The target is Gp151.

Target sequence: MTAQTKIQVKDILNARTVALSNMSEAVYNKVKETLTPFVGKVVVVDYAGETVTQVVKLTHLYERWARGHVKCMTIEGMQEIPVTIHYSDVVTNSVRLTTSKGEI

Starting minibinder sequence: MSLEELVAELVRRYAGRSEELARKLLKALGIDVSKLTPVTVNVYVYEGDLEEGTAYAIRIKQTFRDDDGKLYLVIIHIDVYKDGTYRVIIGKPV

Structure prediction before any mutation:
Amino acid sequence: MTAQTKIQVKDILNARTVALSNMSEAVYNKVKETLTPFVGKVVVVDYAGETVTQVVKLTHLYERWARGHVKCMTIEGMQEIPVTIHYSDVVTNSVRLTTSKGEI
Amino acid sequence: MSLEELVAELVRRYAGRSEELARKLLKALGIDVSKLTPVTVNVYVYEGDLEEGTAYAIRIKQTFRDDDGKLYLVIIHIDVYKDGTYRVIIGKPV
């Protein structure tokens, strides 16, 4: 099946790059500040267009994205799979985060 | 082959087989896969999602629904390193 895989990865990456360049640093800083108290804690992540939410333990906040992990059962046993949450996706409501203090 | 071209190939390979690979994982975990109907496949590619030399991260999410309406999610995660190697992890969130 080749039609579903015709999307060029460079087009996806280029679109994200343009969106980030058009967004003010104050917007990113606001998301980062909101997430700061939750580093080391669990957040519930709801991706637009998906039917299942994910429970993510946040570990790091970078300039433009947050990093965390999802616990997954694999063939080799329990592992933590890395998850990246771009602040631009939070701002655009492509992903919604819920903390112990509420939705952000 | 460039890293961008490698990422594109990995997306084609793993997204094109996501249902098969996800069923294999669920079956290995003891879930009866014969009653699962695929629902969605979502593909995410991140540049600069880096620890220890990672250049790109690919995440492919396959969902299924069983006859009772219960949903199952399997993640296929691929770290693509700056040296052109990569690592694949397939797992079911707990």

All structures and outcomes here were predicted by computer, and none was tested experimentally.

The first step combined E4A and G91P. Helical Glu4 had no lasting target contact, while Gly91, in the last strand, grazed target Cys72, Met73, Thr74 and Ile81. The modelled interaction got far weaker, and both mutations were dropped. No reliable pose emerged. Proline may have distorted a strand that pairs with the target's backbone, though it was not tested alone.

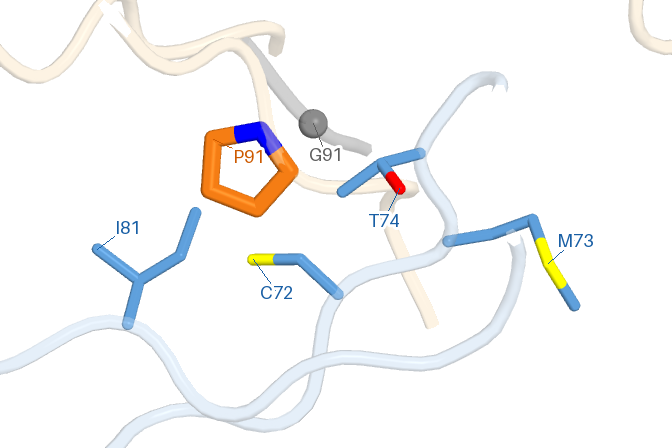
G91P overlaid on the earlier pose near target Cys72, Met73, Thr74 and Ile81, with the old side chain gray, the new one orange and target residues blue. Dashes in these pictures mark polar contacts in a single prediction; the text counts only contacts that most of the models share.

Next came E4L, at that same free position, and Y46T, where the tyrosine lay against target Thr84 and His86. Predicted binding hardly changed, so neither stayed. Leu4 reached target Leu13, while Thr46 kept only Thr84, perhaps an even trade.

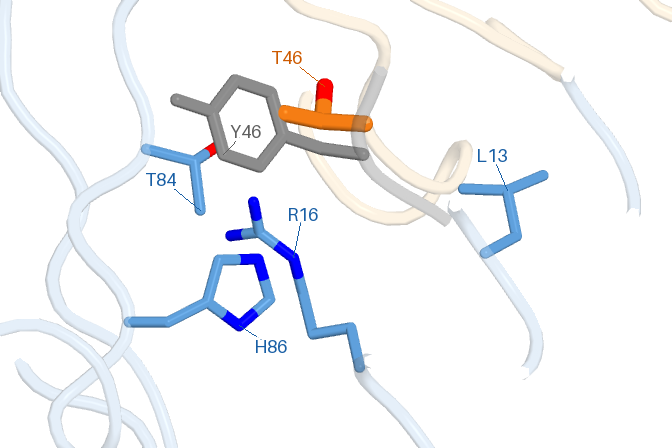
Y46T with target Leu13, Arg16, Thr84 and His86.

R12T and I90T replaced a helical arginine with no steady partner and a strand isoleucine that brushed target Met73 and Thr74. The modelled interface held level, and the starting design remained in place. Both threonines behaved like their predecessors, although binder Val11 picked up target Ile7.

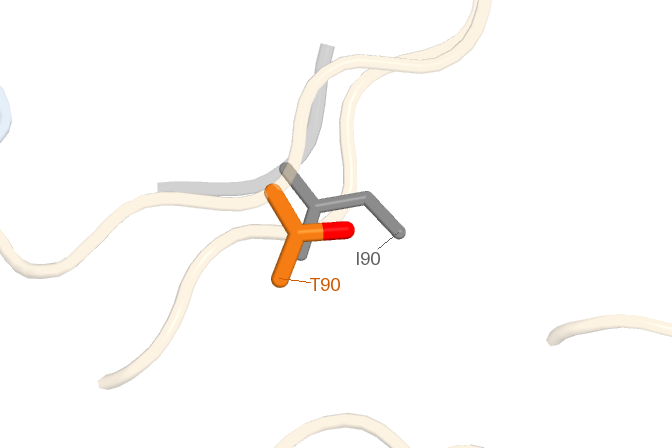
I90T, with no target residue near enough to draw.

E47Y and Y56F altered Glu47, which skimmed target His86, and Tyr56, which had no consistent contact. By the model, binding was about as likely as before, and neither was kept. Both new rings settled on target Leu13, apparently to little benefit.

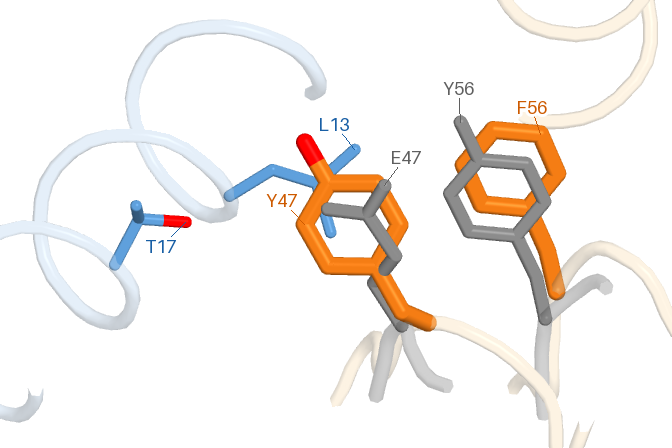
E47Y and Y56F beside target Leu13 and Thr17.

R12E was then paired with K61H. Arg12 was unengaged, whereas Lys61, in the second strand, formed a salt bridge with target Glu50 and a hydrogen bond to Gln54. The pair was predicted to stabilize the complex and was carried forward. Glu12 made a salt bridge with target Lys6. His61 packed against target Tyr47 and Glu50 and hydrogen-bonded to the latter, as binder Asn42 now did too. Contacts with target Val70, Pro82 and Val83 thinned. Either the charge reversal or the compact polar ring could explain the gain.

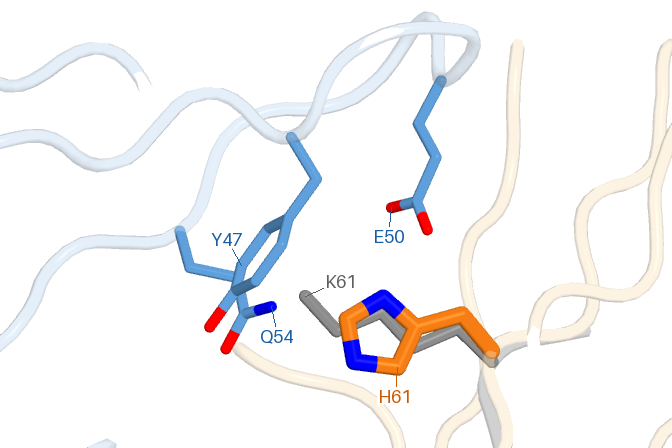
K61H with target Tyr47, Glu50 and Gln54.

On that background, R59K and T63I changed the same strand. Arg59 hydrogen-bonded to the backbone of target Pro82, and Thr63 had no regular partner. The modelled interaction got stronger, making this the best design so far. Lys59 kept the hydrogen bond and packed on target Val83, while Ile63 rested on target Glu50 and Val52. Binder His61 also bonded to target Gln54, and binder His77 regained target Pro82. Added nonpolar packing plausibly helped, but the credit cannot be divided.

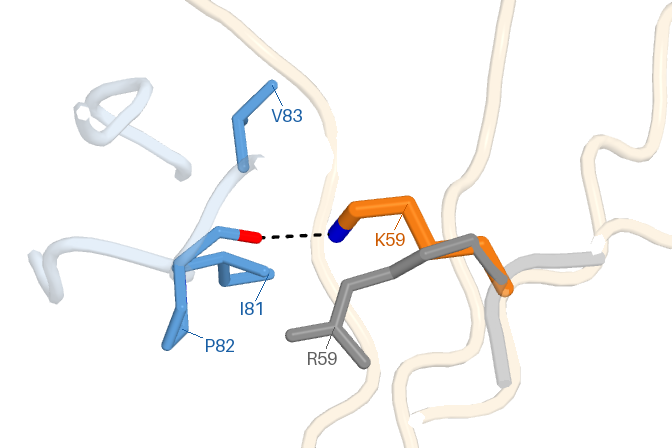
R59K beside target Ile81, Pro82 and Val83.

The following step tried A15G, at a helix position without steady contact, and L50Y, where the loop leucine leaned on target Trp65. The modelled interface deteriorated, and both were discarded. Tyr50 still met Trp65, now joined by binder Asp49, so these contacts do not explain the loss. Glycine may have loosened the helix.

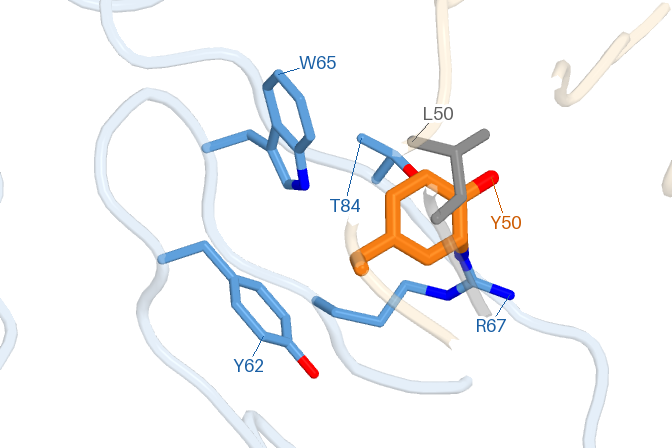
L50Y among target Tyr62, Trp65, Arg67 and Thr84.

V41A and A57Y changed strand residues that had no persistent target contact. Predicted stability stayed about the same, and neither was adopted. Tyr57 reached target Pro82, but the salt bridge to target Arg67 and packing on Ile12 and Val83 disappeared, possibly cancelling any gain.

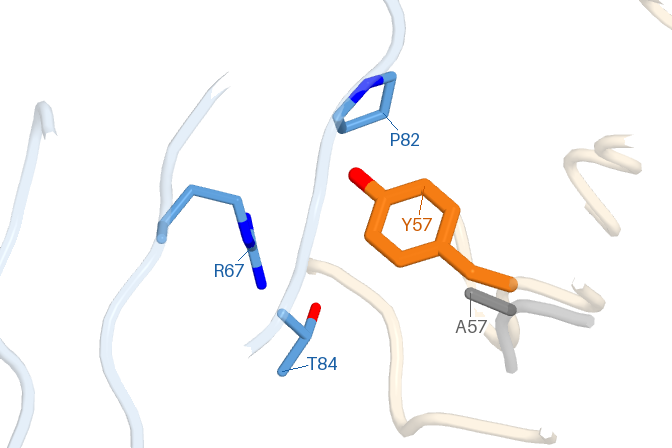
A57Y near target Arg67, Pro82 and Thr84.

E5Y and E12M both lay in the helix. Glu5 was free, while Glu12 by now touched target Met1 and hydrogen-bonded to the backbone of Thr2. These mutations were predicted to weaken binding and were dropped. Neither new residue found a steady partner, and the pose shifted, losing contacts with target Ile12, Leu13 and Arg16. Larger, greasier side chains may suit this part of the helix poorly.

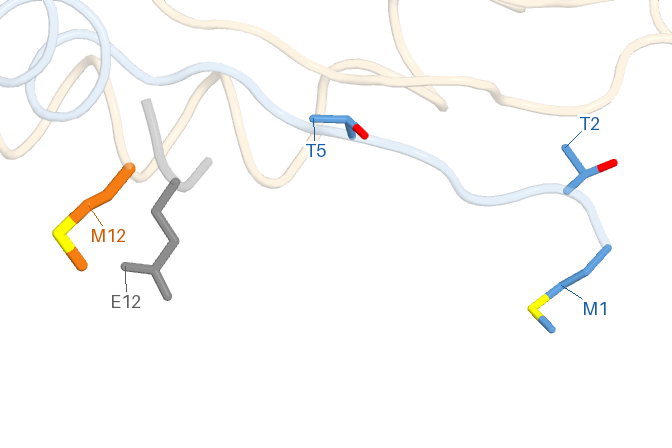
E12M with target Met1, Thr2 and Thr5.

E5D and E12S revisited the free Glu5 and the Glu12 that held the target's N-terminus. The modelled interaction was essentially unchanged, so both glutamates stayed. Asp5 grazed target Lys6 and Ser12 lay against Thr5, suggesting that a small polar residue can stand in for Glu12.

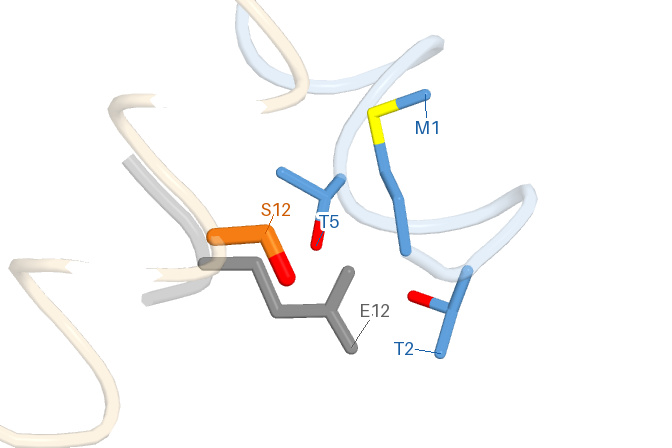
E12S with target Met1, Thr2 and Thr5.

In the third strand, L71Q and I75Y replaced a leucine packed on target Thr51 and Val52 and an isoleucine just within reach of target Gln54, Val70 and Cys72. The variant was less likely to bind, by the model, and was set aside. Gln71 traded its packing for a hydrogen bond to Thr51. Tyr75 bonded to Gln54 and pressed against it, Val70, Cys72 and Ile81. Lost hydrophobic cover or crowding by the ring may have outweighed the new bonds.

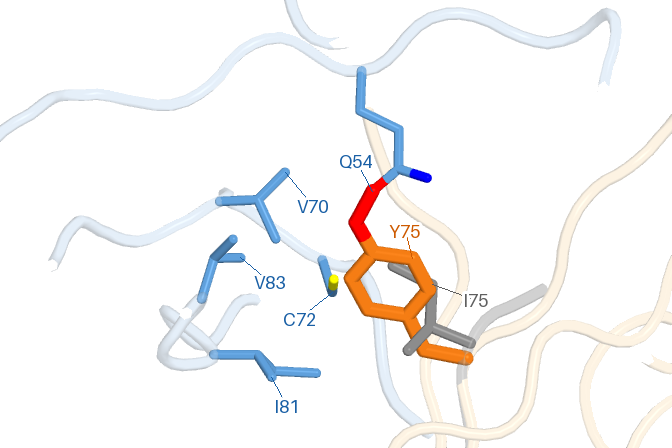
I75Y among target Gln54, Val70, Cys72, Ile81 and Val83.

E9Y and N42H came next, with Glu9 brushing target Met1 and Asn42 hydrogen-bonded to target Glu50. They were predicted to destabilize the complex, and neither was retained. Tyr9 had no stable partner, while His42 kept the bond and added packing on target Gly49 and Glu50. The contacts offer no clear explanation.

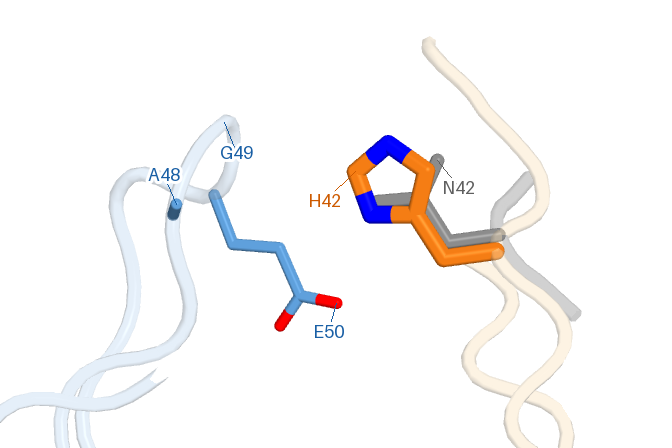
N42H beside target Ala48, Gly49 and Glu50.

D49E was tried with L50Y in the loop where Asp49 skimmed target Trp65 and Leu50 packed against it. Modelled binding neither rose nor fell appreciably, and the loop stayed as it was. The new residues made the same contacts. Tyr50 thus seemed tolerable, pointing to A15G as the likelier cause of the earlier loss.

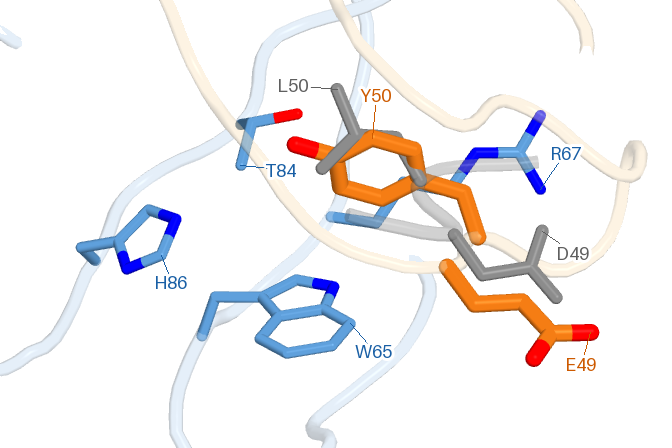
L50Y and D49E with target Trp65, Arg67, Thr84 and His86.

L25V and H77M changed helical Leu25, which rested on target Thr74, and strand residue His77, which covered target Ile81 and Pro82. The modelled interaction got weaker, and both were left behind. The shorter Val25 only grazed target Ile75. Met77 kept the histidine's partners, but binder Lys59 swung from the Pro82 backbone to target Tyr47 and Gln54. Either the shortening or the loss of the ring could have mattered.

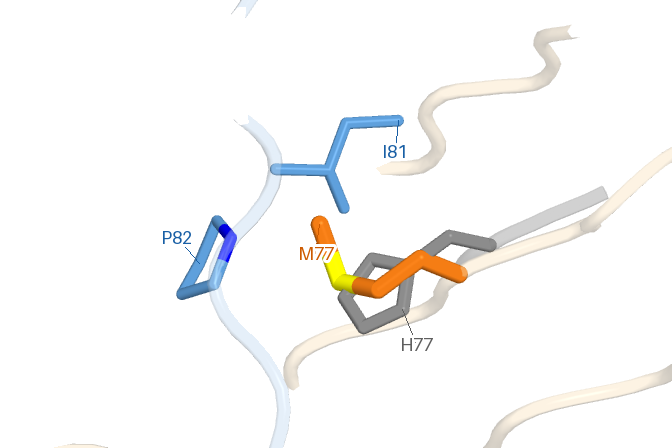
H77M against target Ile81 and Pro82.

E5P and E51F removed the unengaged Glu5 and the loop's Glu51, which formed a salt bridge with target Arg67. The predicted effect on binding was negligible, and neither was kept. Pro5 found no steady partner and Phe51 merely brushed Arg67, so the bridge probably contributed little.

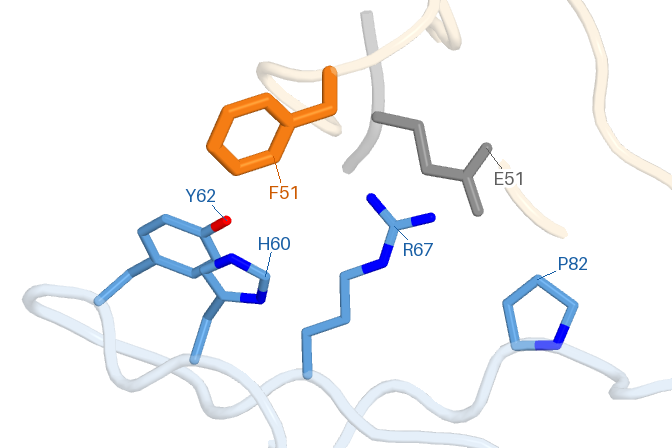
E51F near target His60, Tyr62, Arg67 and Pro82.

H77F and R87D replaced the histidine over target Ile81 and Pro82 and an arginine at the edge of Pro82. The modelled interface was comparable, and the best design so far stood. Phe77 nestled among target Val70, Cys72, Ile81 and Val83, while Asp87 lost touch. This hydrophobic patch apparently accepted another ring, even though binder Lys59 lost its backbone bond.

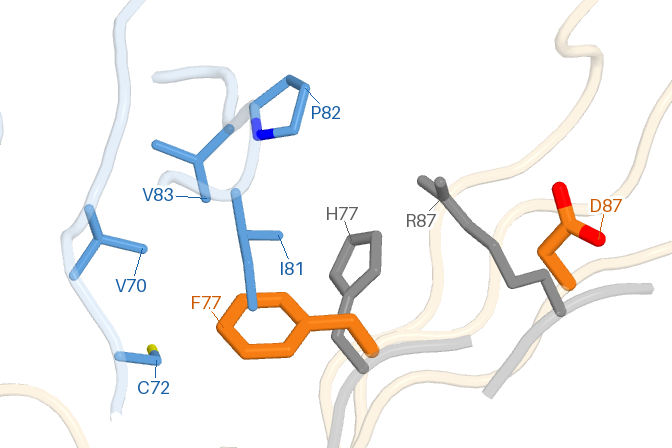
H77F and R87D with target Val70, Cys72, Ile81, Pro82 and Val83.

E5K and E51T again altered the free Glu5 and the partner of target Arg67. The model found binding no more or less likely, and both were passed over. Lys5 stayed unengaged and Thr51 only skimmed Arg67, further evidence that the salt bridge was dispensable.

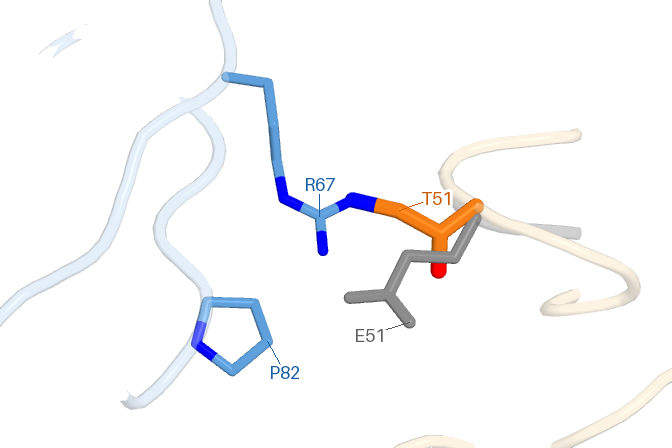
E51T beside target Arg67 and Pro82.

H77M was then combined with P93K. His77 sat on target Ile81 and Pro82, and Pro93, in the last strand, on target Cys72. Predicted binding weakened, so neither carried over. Met77 kept those partners, while Lys93 turned toward target Val52, Thr53 and Gln54, and binder Val94 took over Cys72. Methionine at 77 had now accompanied both declines in which it appeared, hinting that a ring fits better, though it was never tested alone.

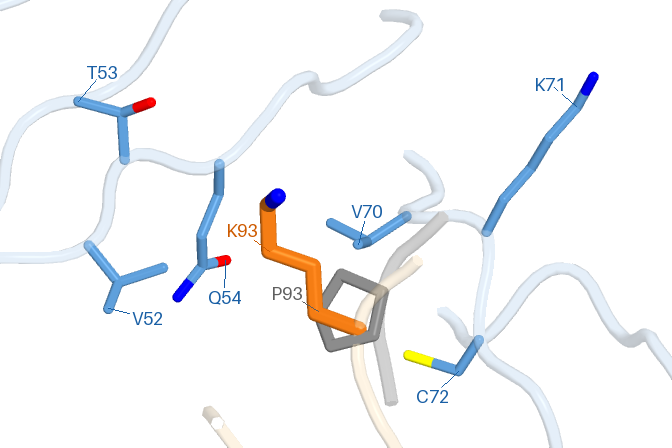
P93K among target Val52, Thr53, Gln54, Val70, Lys71 and Cys72.

M1W and I90F enlarged the binder's free N-terminal methionine and the isoleucine that brushed target Met73 and Thr74. The modelled interface deteriorated, and both were rejected. Trp1 found no steady partner, Phe90 only grazed target Thr74 and Ile81, and binder Lys59 left target Val83. Since threonine had been tolerated at 90, bulk may have been the problem.

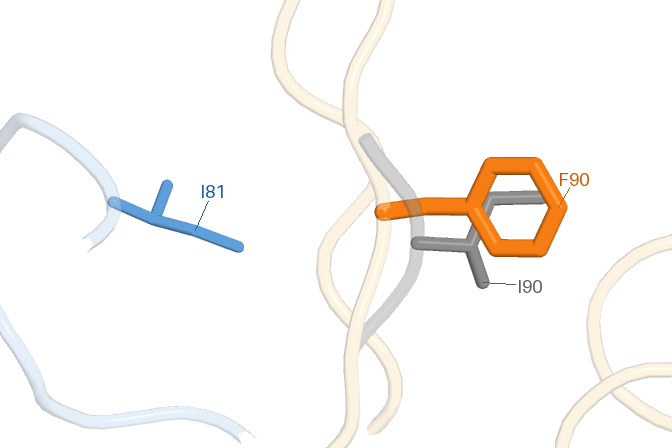
I90F next to target Ile81.

The best design overall carried R12E, R59K, K61H and T63I. Its interface was confidently modelled, and it was predicted to bind far more strongly than the start.

Final sequence: MSLEELVAELVERYAGRSEELARKLLKALGIDVSKLTPVTVNVYVYEGDLEEGTAYAIKIHQIFRDDDGKLYLVIIHIDVYKDGTYRVIIGKPV

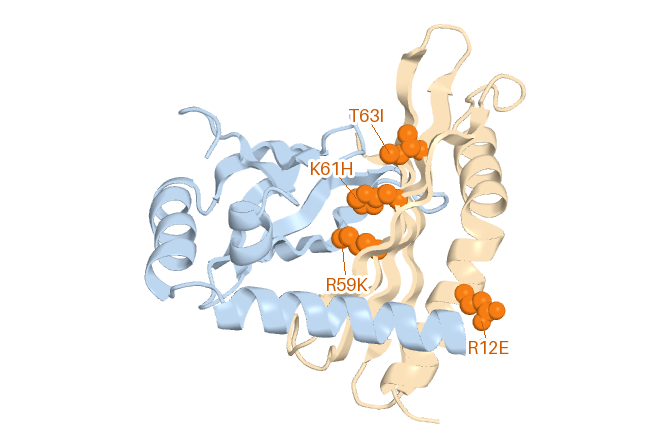
The final complex, with the target pale blue, the binder pale orange and side chains that differ from the start shown as orange spheres.

For this target, the predictions favored a binder whose last strand paired through Lys92 and Val94 with the backbone of target Met73 and Lys71. Around target Tyr47, Glu50 and Gln54, they favored hydrogen-bonding side chains (Asn42, Tyr44 and His61), flanked by aliphatic Ile63, Leu71 and Leu73 over target Val52. The target's Ile81 to Val83 patch suited a ring at binder position 77, with Lys59 alongside. The helix did best with leucine at 25 and glutamate or serine at 12, whereas binder positions 5 and 51 accepted varied chemistry.

Because mutations came in pairs, the warnings are tentative. The predictions argued most strongly against proline at binder position 91, and also against glycine at 15, methionine at 12 or 77, a polar residue at 71, and bulky aromatics at 75 or 90.